Target, a copper(I)-binding protein from Paracandidimonas soli: MRQIPAPLALLLCAWLATPAVQARQHADHAHAHTHASGHAHGAGDAFPDPASATAPEGLLIRDCWIRAMPAGLPSAAYFRMENTGDKPLTLHAARSPVFGHAMLHTSQGGGMKTLPSLPIPVGGALDFSPRGNHVMLEQPSRPPQPGETLPLSFWFGGSLVATADCAVKPAGTLQ

Starting design, a 69-residue minibinder: MSKKEKKQEKYKEKFEKLLDKWLKEKKNPKKAKKITDKMWKIYKLVENEEVKEVMLFFLSYADWDNAQQ

Modelled complex:
């Protein structure tokens, strides 16, 4: 039997393993709390320190999950995000302590493109799903394992940040 | 294992070898594209939906990464 490097062995397991189907719907339903409003000049330019961040009021993040991938390969995050507050929001960026880099992507049209930001009008929603919009997650400090829960933070400009707990699911997960 | 199943396993093995090669060659745009073009051809021959989903995710990423250079 040939020795297979760790990334290939994990990829083979993802292809050969039956999916773990215990995915009860324990996708975290993160609440976002915010108060309004005022952007400090410097805060508008960069993802803020989590200690000084405030959640947007009325923002709900549902069913967040992360696609497990072998070491050395990127992952992706998927979720539904709803603005039930009274102010429009714009999603600018995402971050996770497990990944060195994250960006908003779309796979529309059979290829990925970077998205600079996405508006969420009052009463609106974003759906991030396989083959659609996703958060690309690169440079993992360790390969994410199915069954883990990992945090993913979302920046809406200024000091506005919401965090969801995302279930890590097998690489071949279809929805 | 049936003949069909053996062929499907060989497609997966070939895809994985090309993936390793892409990881080594991805800073050379012409080589990187040739490798992903071959991987796309394999993708079209694979039948298992969960295997195709992993391949599609990787290939979409690799095409994007190739284009950044």

The site was a patch of target strands and loops, met mostly by the binder's third helix. There, binder Phe57 lay among target Arg67, Met69, Pro74, Ser75, Ala76, Met112 and Met136, with binder Glu53, Tyr61 and Trp64 along the same face. All structures and outcomes here were computed by a structure prediction model, not measured. Each mutant was made from the running best, initially the starting design, and compared with it.

Think of F57W as a large downgrade to predicted binding. The tryptophan kept most of the phenylalanine's neighbours, traded target Met136 for His134 and hydrogen-bonded to the backbone of target Pro74. But the binder shifted, and its Val54 lost target Met69 while its Tyr61 lost a hydrogen bond to target Glu138. The larger ring probably could not fit without displacing the helix.

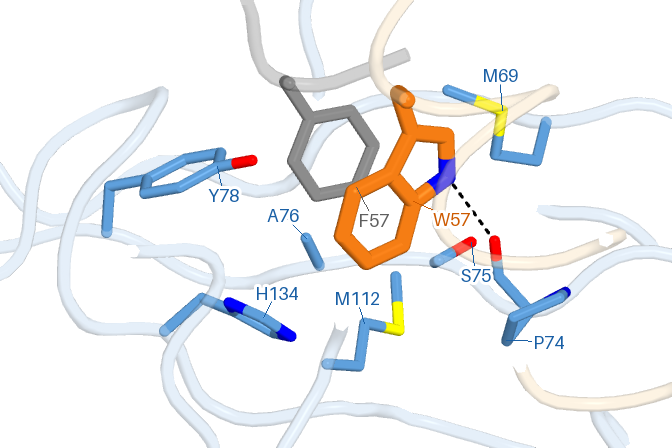
F57W, with the old side chain in gray, the new one in orange and target residues, including Met69, Pro74 and His134, in blue. Only one of the repeated predictions is pictured each time, with dashes for its possible hydrogen bonds; some don't hold up in repeat predictions, and the text doesn't count them.

The K27P change seemed to help predicted binding, and it became the running best. This binder loop position made no steady contact with the target as either lysine or proline, so direct contacts don't explain the result. The binder did settle differently, perhaps because proline restricts the loop's backbone.

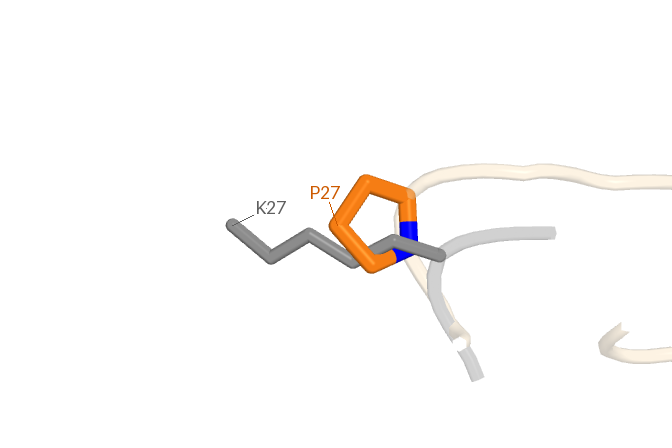
K27P, with no target residue close enough to be drawn.

F15M/E16K/E50L was a predicted loss for binding. In the binder's first helix, Met15 gained contact with target Trp15, while Lys16 stayed against that tryptophan without the hydrogen bond the glutamate had made. Binder Leu50 touched target Gly172 as before. The binder also moved, drawing its Phe57 away from target Ser75, and no one substitution could be blamed.

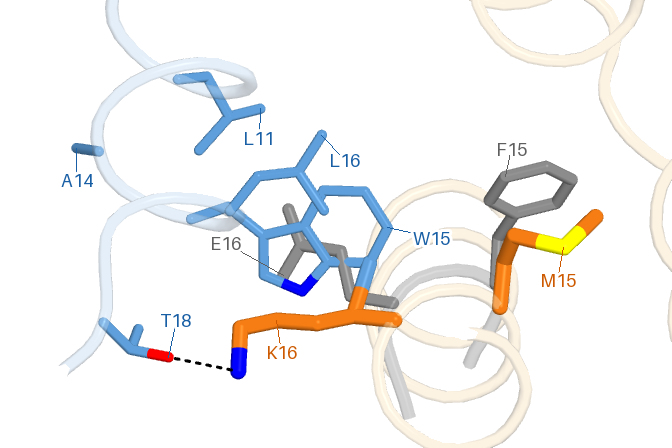
E16K and F15M near target Leu11, Ala14 and Trp15.

E16M/E50S/Y61M in the binder: likely a far poorer binder than the running best. The model could not place it reliably, so there were no new contacts to read. Binder Tyr61 had lain against target Pro74, Met112 and Met136 and hydrogen-bonded to Glu138. Methionine has neither its ring nor its hydroxyl, which made that substitution a suspect, though it was not tested alone.

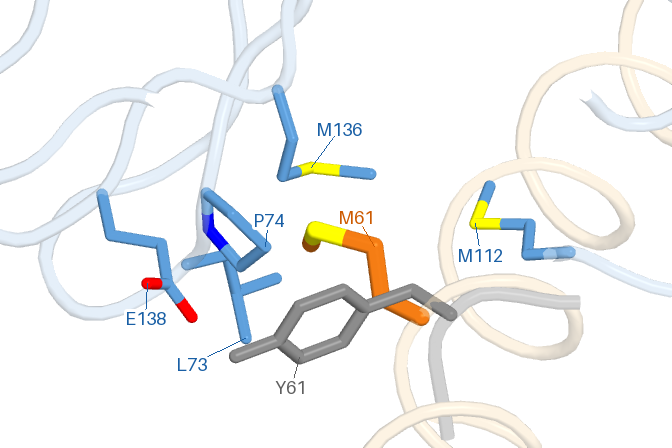
Y61M, laid onto the earlier design's pose, near target Pro74, Met112, Met136 and Glu138.

For E16K/V54Y/W64R, modelled binding was much weaker than that of the running best, with no dependable placement on the target. Binder Trp64 had covered target Met103, His105 and Met112, a largely nonpolar surface that a charged arginine would probably suit poorly. The mutant also put a bulky ring at binder position 54, beside target Met69 and Ala171, and removed binder Glu16, so the cause stayed open.

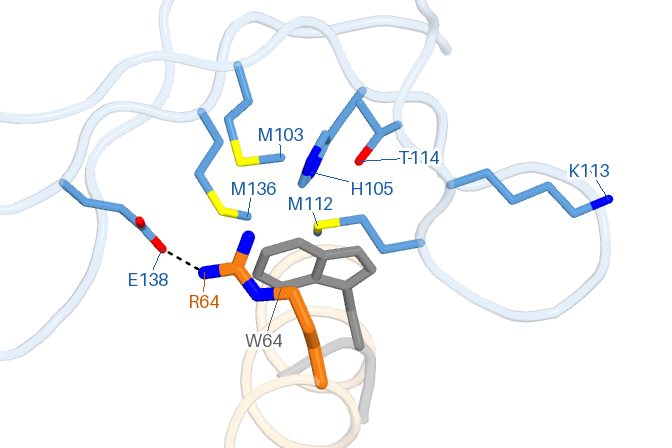
W64R near target Met103, His105 and Met112.

Think of V54K/Y61W as a steep downgrade to expected binding. The complex was again too uncertain to read. A small nonpolar side chain by target Leu11, Met69 and Ala171 had become long and charged, and the ring by target Pro74 and Met112 had grown. This mutant could not tell those effects apart.

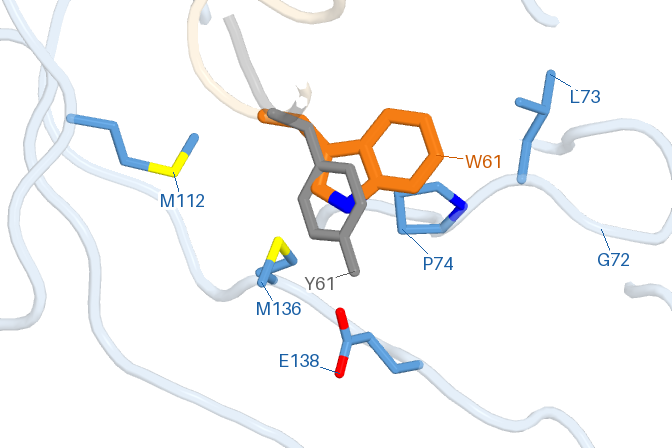
Y61W, from the double mutant, near target Pro74, Met112 and Glu138.

The Y61W change alone seemed to hurt predicted binding badly, and it also left the binder's position unresolved. That substitution was therefore enough to account for the previous result. Tryptophan is aromatic too, but its wider ring probably did not fit the space tyrosine filled among target Pro74, Met112 and Met136.

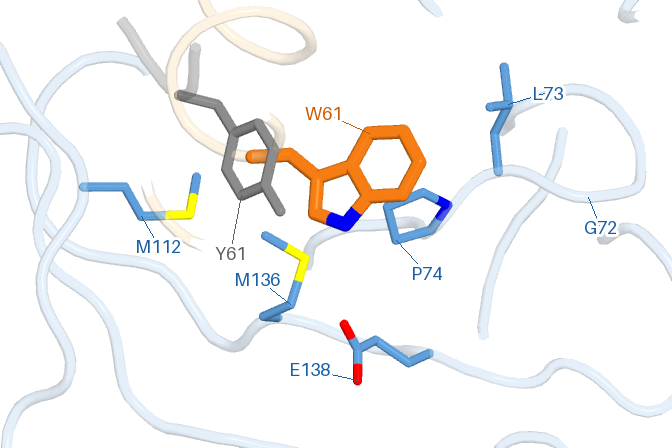
Y61W on its own near target Leu73, Pro74, Met112 and Met136.

E50P/F57Y/F58L was a heavy loss for modelled binding. Binder Tyr57 hydrogen-bonded to the backbone of target Pro74, Ser75 and Ala76 but lost Met136, and binder Tyr61 no longer bonded to target Glu138. Binder Leu58 kept target Leu73 and added Met69. Binder Pro50 still touched target Gly172, though proline can disturb a helix. As with F57W, new backbone hydrogen bonds did not ensure a better outcome.

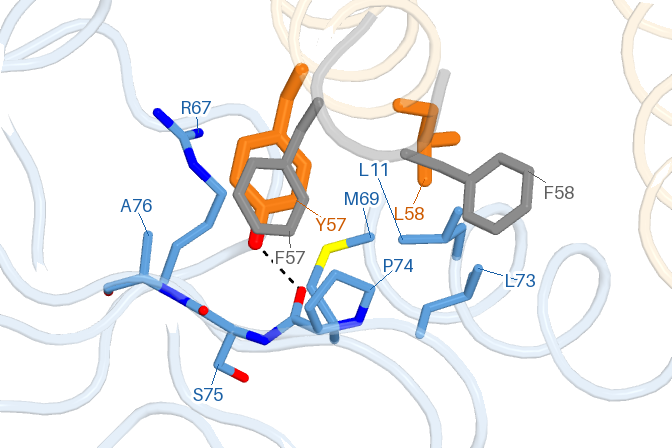
F57Y and F58L near target Met69, Leu73, Pro74, Ser75 and Ala76.

L19D/E50Y/F57R in the binder: likely to bind much less well than the running best. No trustworthy complex emerged. Two nonpolar contacts had been handed to charged residues, with aspartate replacing the leucine against target Leu73 and arginine replacing the phenylalanine beside target Arg67. Burying charge or repelling that arginine could have contributed.

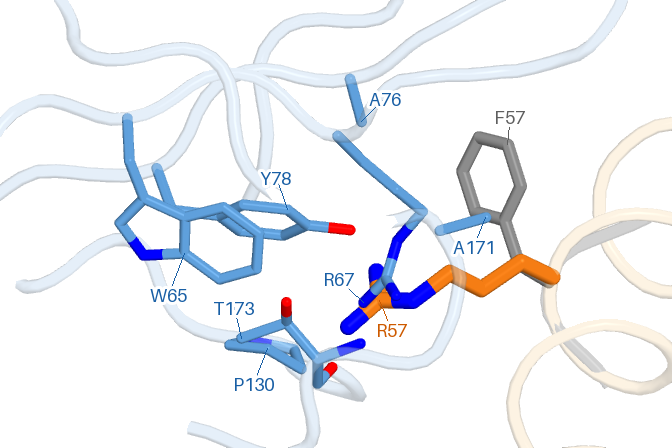
F57R, laid onto the earlier design's pose, near target Arg67, Ala76 and Tyr78.

The E53I/F57W/Y61V mutant was predicted to bind far more weakly than the running best, and the model could not settle where it sat. Isoleucine could not replace binder Glu53's salt bridges to target Arg67 and Arg131, and valine was much smaller than the tyrosine at binder position 61. F57W had also fared badly alone, leaving several plausible causes.

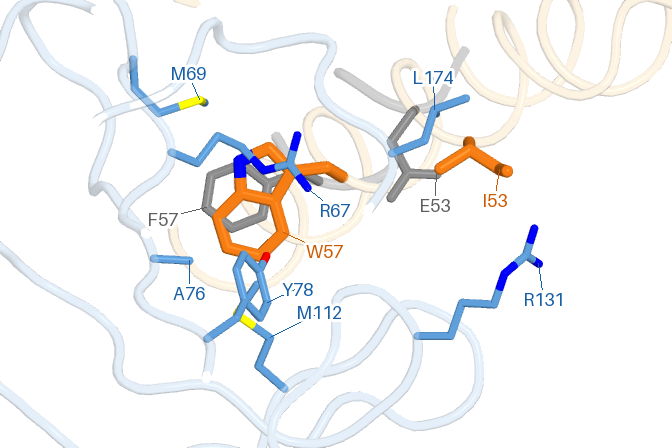
F57W and E53I near target Arg67, Met69, Met112 and Arg131.

Think of V51F/S60V as a major downgrade to computed binding. Binder position 51, previously without a steady partner, now reached target Leu8, and binder Val60 touched target Met112 as the serine had. The binder shifted, and its Phe57 lost target Ser75. These contacts explained little, although the added bulk or valine's poor fit to a helix may have mattered.

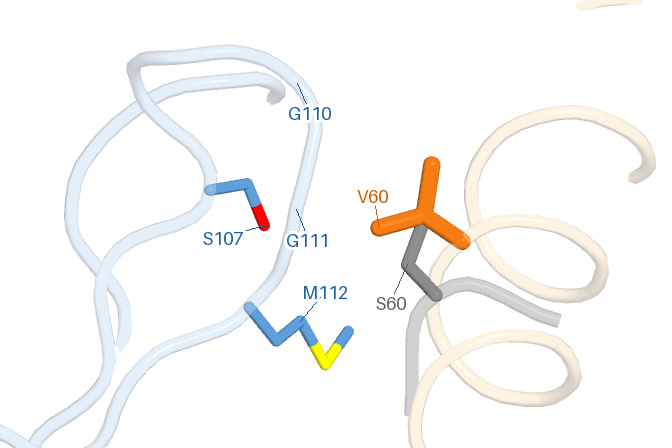
S60V near target Ser107, Gly110, Gly111 and Met112.

The V54K/S60L/N66R change seemed to improve predicted binding, and all three substitutions were carried forward. Binder Lys54 kept target Ala171 but not Leu11 or Met69, Leu60 lay against target Met112, and Arg66 had no steady partner. As the binder repositioned, its Leu23 gained target Gly72 and its Tyr61 lost the bond to target Glu138, which was evidently dispensable here. Leucine plausibly suited both the helix and the neighbouring methionine, but none of the substitutions could be credited separately.

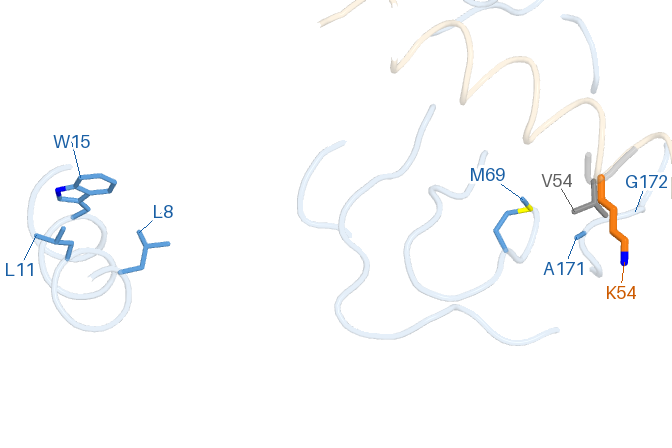
V54K near target Leu11, Met69 and Ala171.

E49N/E50F/K54Y was roughly binding-neutral in the prediction and was not kept. Binder Asn49 lost target Leu174, Phe50 exchanged Leu174 for target Pro170, and Tyr54 added target Met69 and Pro70. Binder Tyr61 regained its bond to target Glu138. Either gains and losses cancelled, or this edge of the site was fairly indifferent to side chain type.

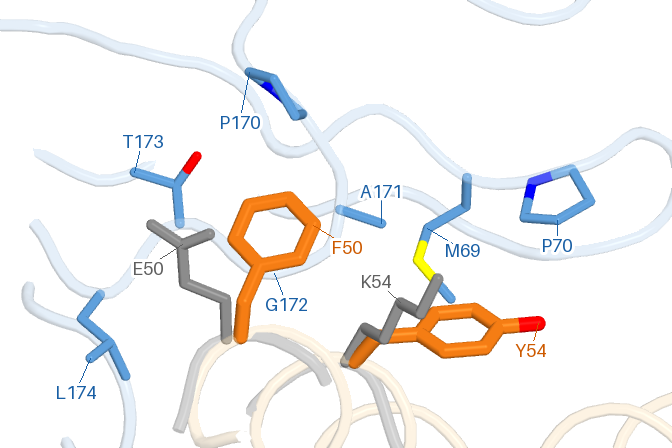
K54Y and E50F near target Met69, Pro70, Pro170 and Gly172.

F15L/K44D in the binder: likely a better binder, and so the new running best. Binder Asp44, in the second helix, formed a salt bridge with target Arg2, where the like-charged lysine had made no steady contact. Binder position 15 had no steady partner before or after. Elsewhere, binder Leu23 gained target Leu73, and Lys54 gained target Met69 and Pro70. The charge pair was an appealing explanation, but F15L may have shared in the gain.

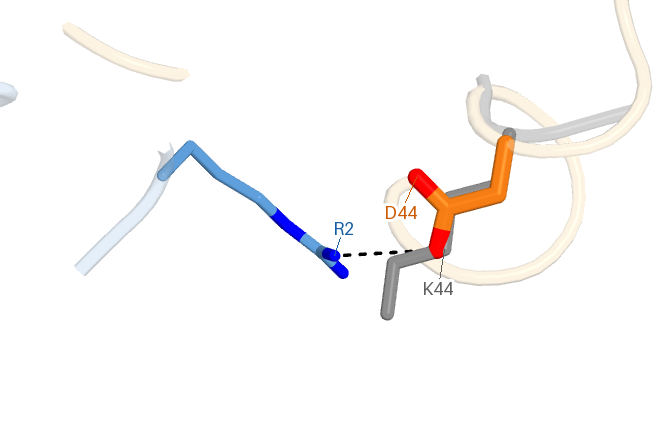
K44D beside target Arg2.

With F58L/L60W/W64Q, expected binding was far weaker than that of the running best. Binder Trp60 spread across target Ser107, Gly110, Gly111, Met112 and Arg131 and hydrogen-bonded to the Gly110 backbone, while binder Leu58 added target Met69. Binder Gln64, however, kept only target Met112, leaving Met103 and His105. The new contacts may have been poor compensation for losing the tryptophan there, though the substitutions were not separated.

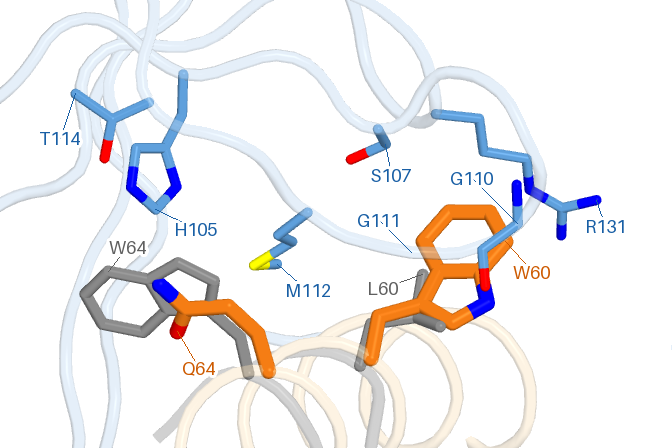
L60W and W64Q near target His105, Gly110, Met112 and Arg131.

Think of F58Y as a sharp downgrade to predicted binding, from just an added hydroxyl. The ring kept target Leu73 and reached Met69 and Pro70, the same residues that binder Lys54 lost. The hydroxyl gained no hydrogen bond to the target, so it may have been an unsatisfied polar group in a nonpolar spot, or crowded the lysine aside.

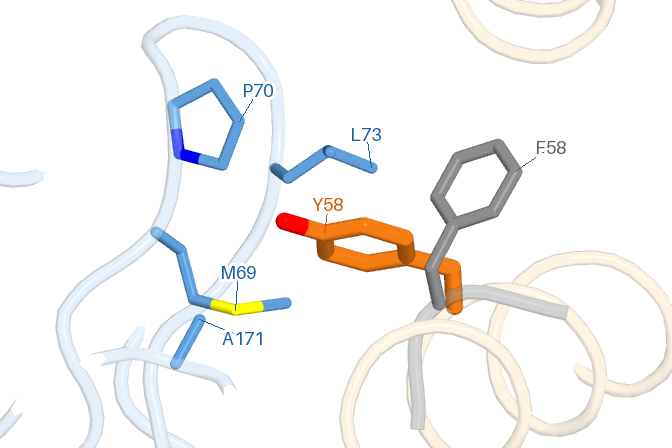
F58Y near target Met69, Pro70, Leu73 and Ala171.

The E50Q/F57I change seemed to hurt modelled binding severely, leaving no reliable arrangement of the two chains. Glutamine was a mild change next to target Gly172, and binder position 50 had accepted phenylalanine in the neutral mutant. Suspicion therefore fell on binder Ile57, whose short, branched side chain probably could not fill the space among target Arg67, Met69, Pro74, Ala76 and Met112.

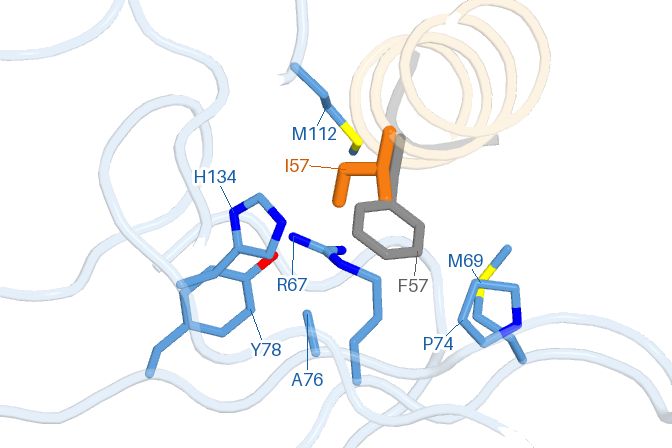
F57I, laid onto the earlier design's pose, near target Arg67, Met69, Pro74 and Met112.

E53N was a loss for predicted binding, though not a drastic one. The asparagine still touched target Gly172 and Leu174, but the glutamate's salt bridges to target Arg67 and Arg131 were gone. Since nothing else was substituted, the charge and reach of the acid most likely made the difference.

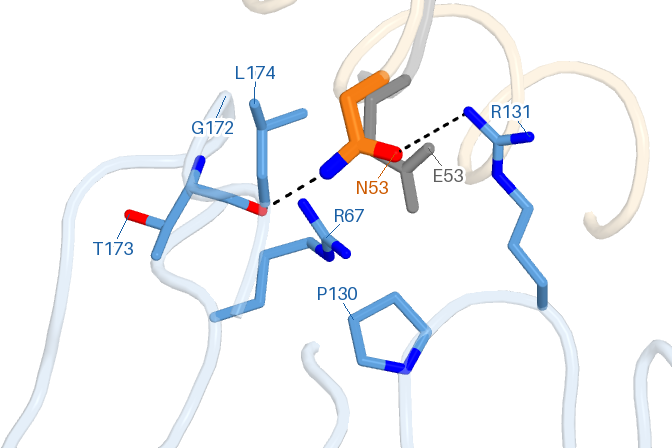
E53N near target Arg67, Arg131, Gly172 and Leu174.

The best design overall carried F15L/K27P/K44D/V54K/S60L/N66R. It had a confidently modelled interface and was predicted to bind far better than the starting design.

Final sequence: MSKKEKKQEKYKEKLEKLLDKWLKEKPNPKKAKKITDKMWKIYDLVENEEVKEKMLFFLLYADWDRAQQ

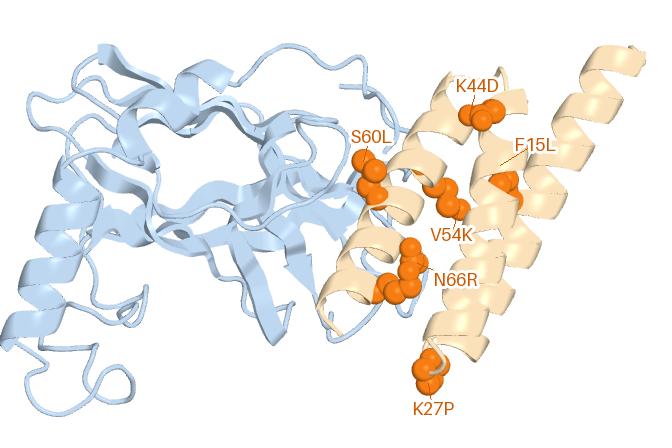
The final complex, with the target in pale blue, the binder in pale orange and side chains that differ from the start as orange spheres.

For this target, the predictions favored a helix carrying closely fitted aromatic residues: binder Phe57 among target Arg67, Met69, Pro74, Ala76 and Met112, Phe58 against target Leu73, and Tyr61 across target Pro74, Met112 and Met136. Even swapping in another aromatic was costly at each of those positions. Binder Trp64 over target Met103 and His105 also looked worth keeping, although it was only replaced alongside other substitutions.

Around that core, they favored acids facing the target's arginines, with binder Glu53 between Arg67 and Arg131 and, less certainly, Asp44 at Arg2. The best design also had leucines at binder positions 19 and 23 against target Leu73, leucine at 60 against target Met112, and proline in the loop at 27. Binder positions 49, 50 and 54 appeared more forgiving. The predictions argued against resizing the core rings, adding polar groups to them, neutralizing binder Glu53, or assuming that extra contacts and hydrogen bonds meant a better design.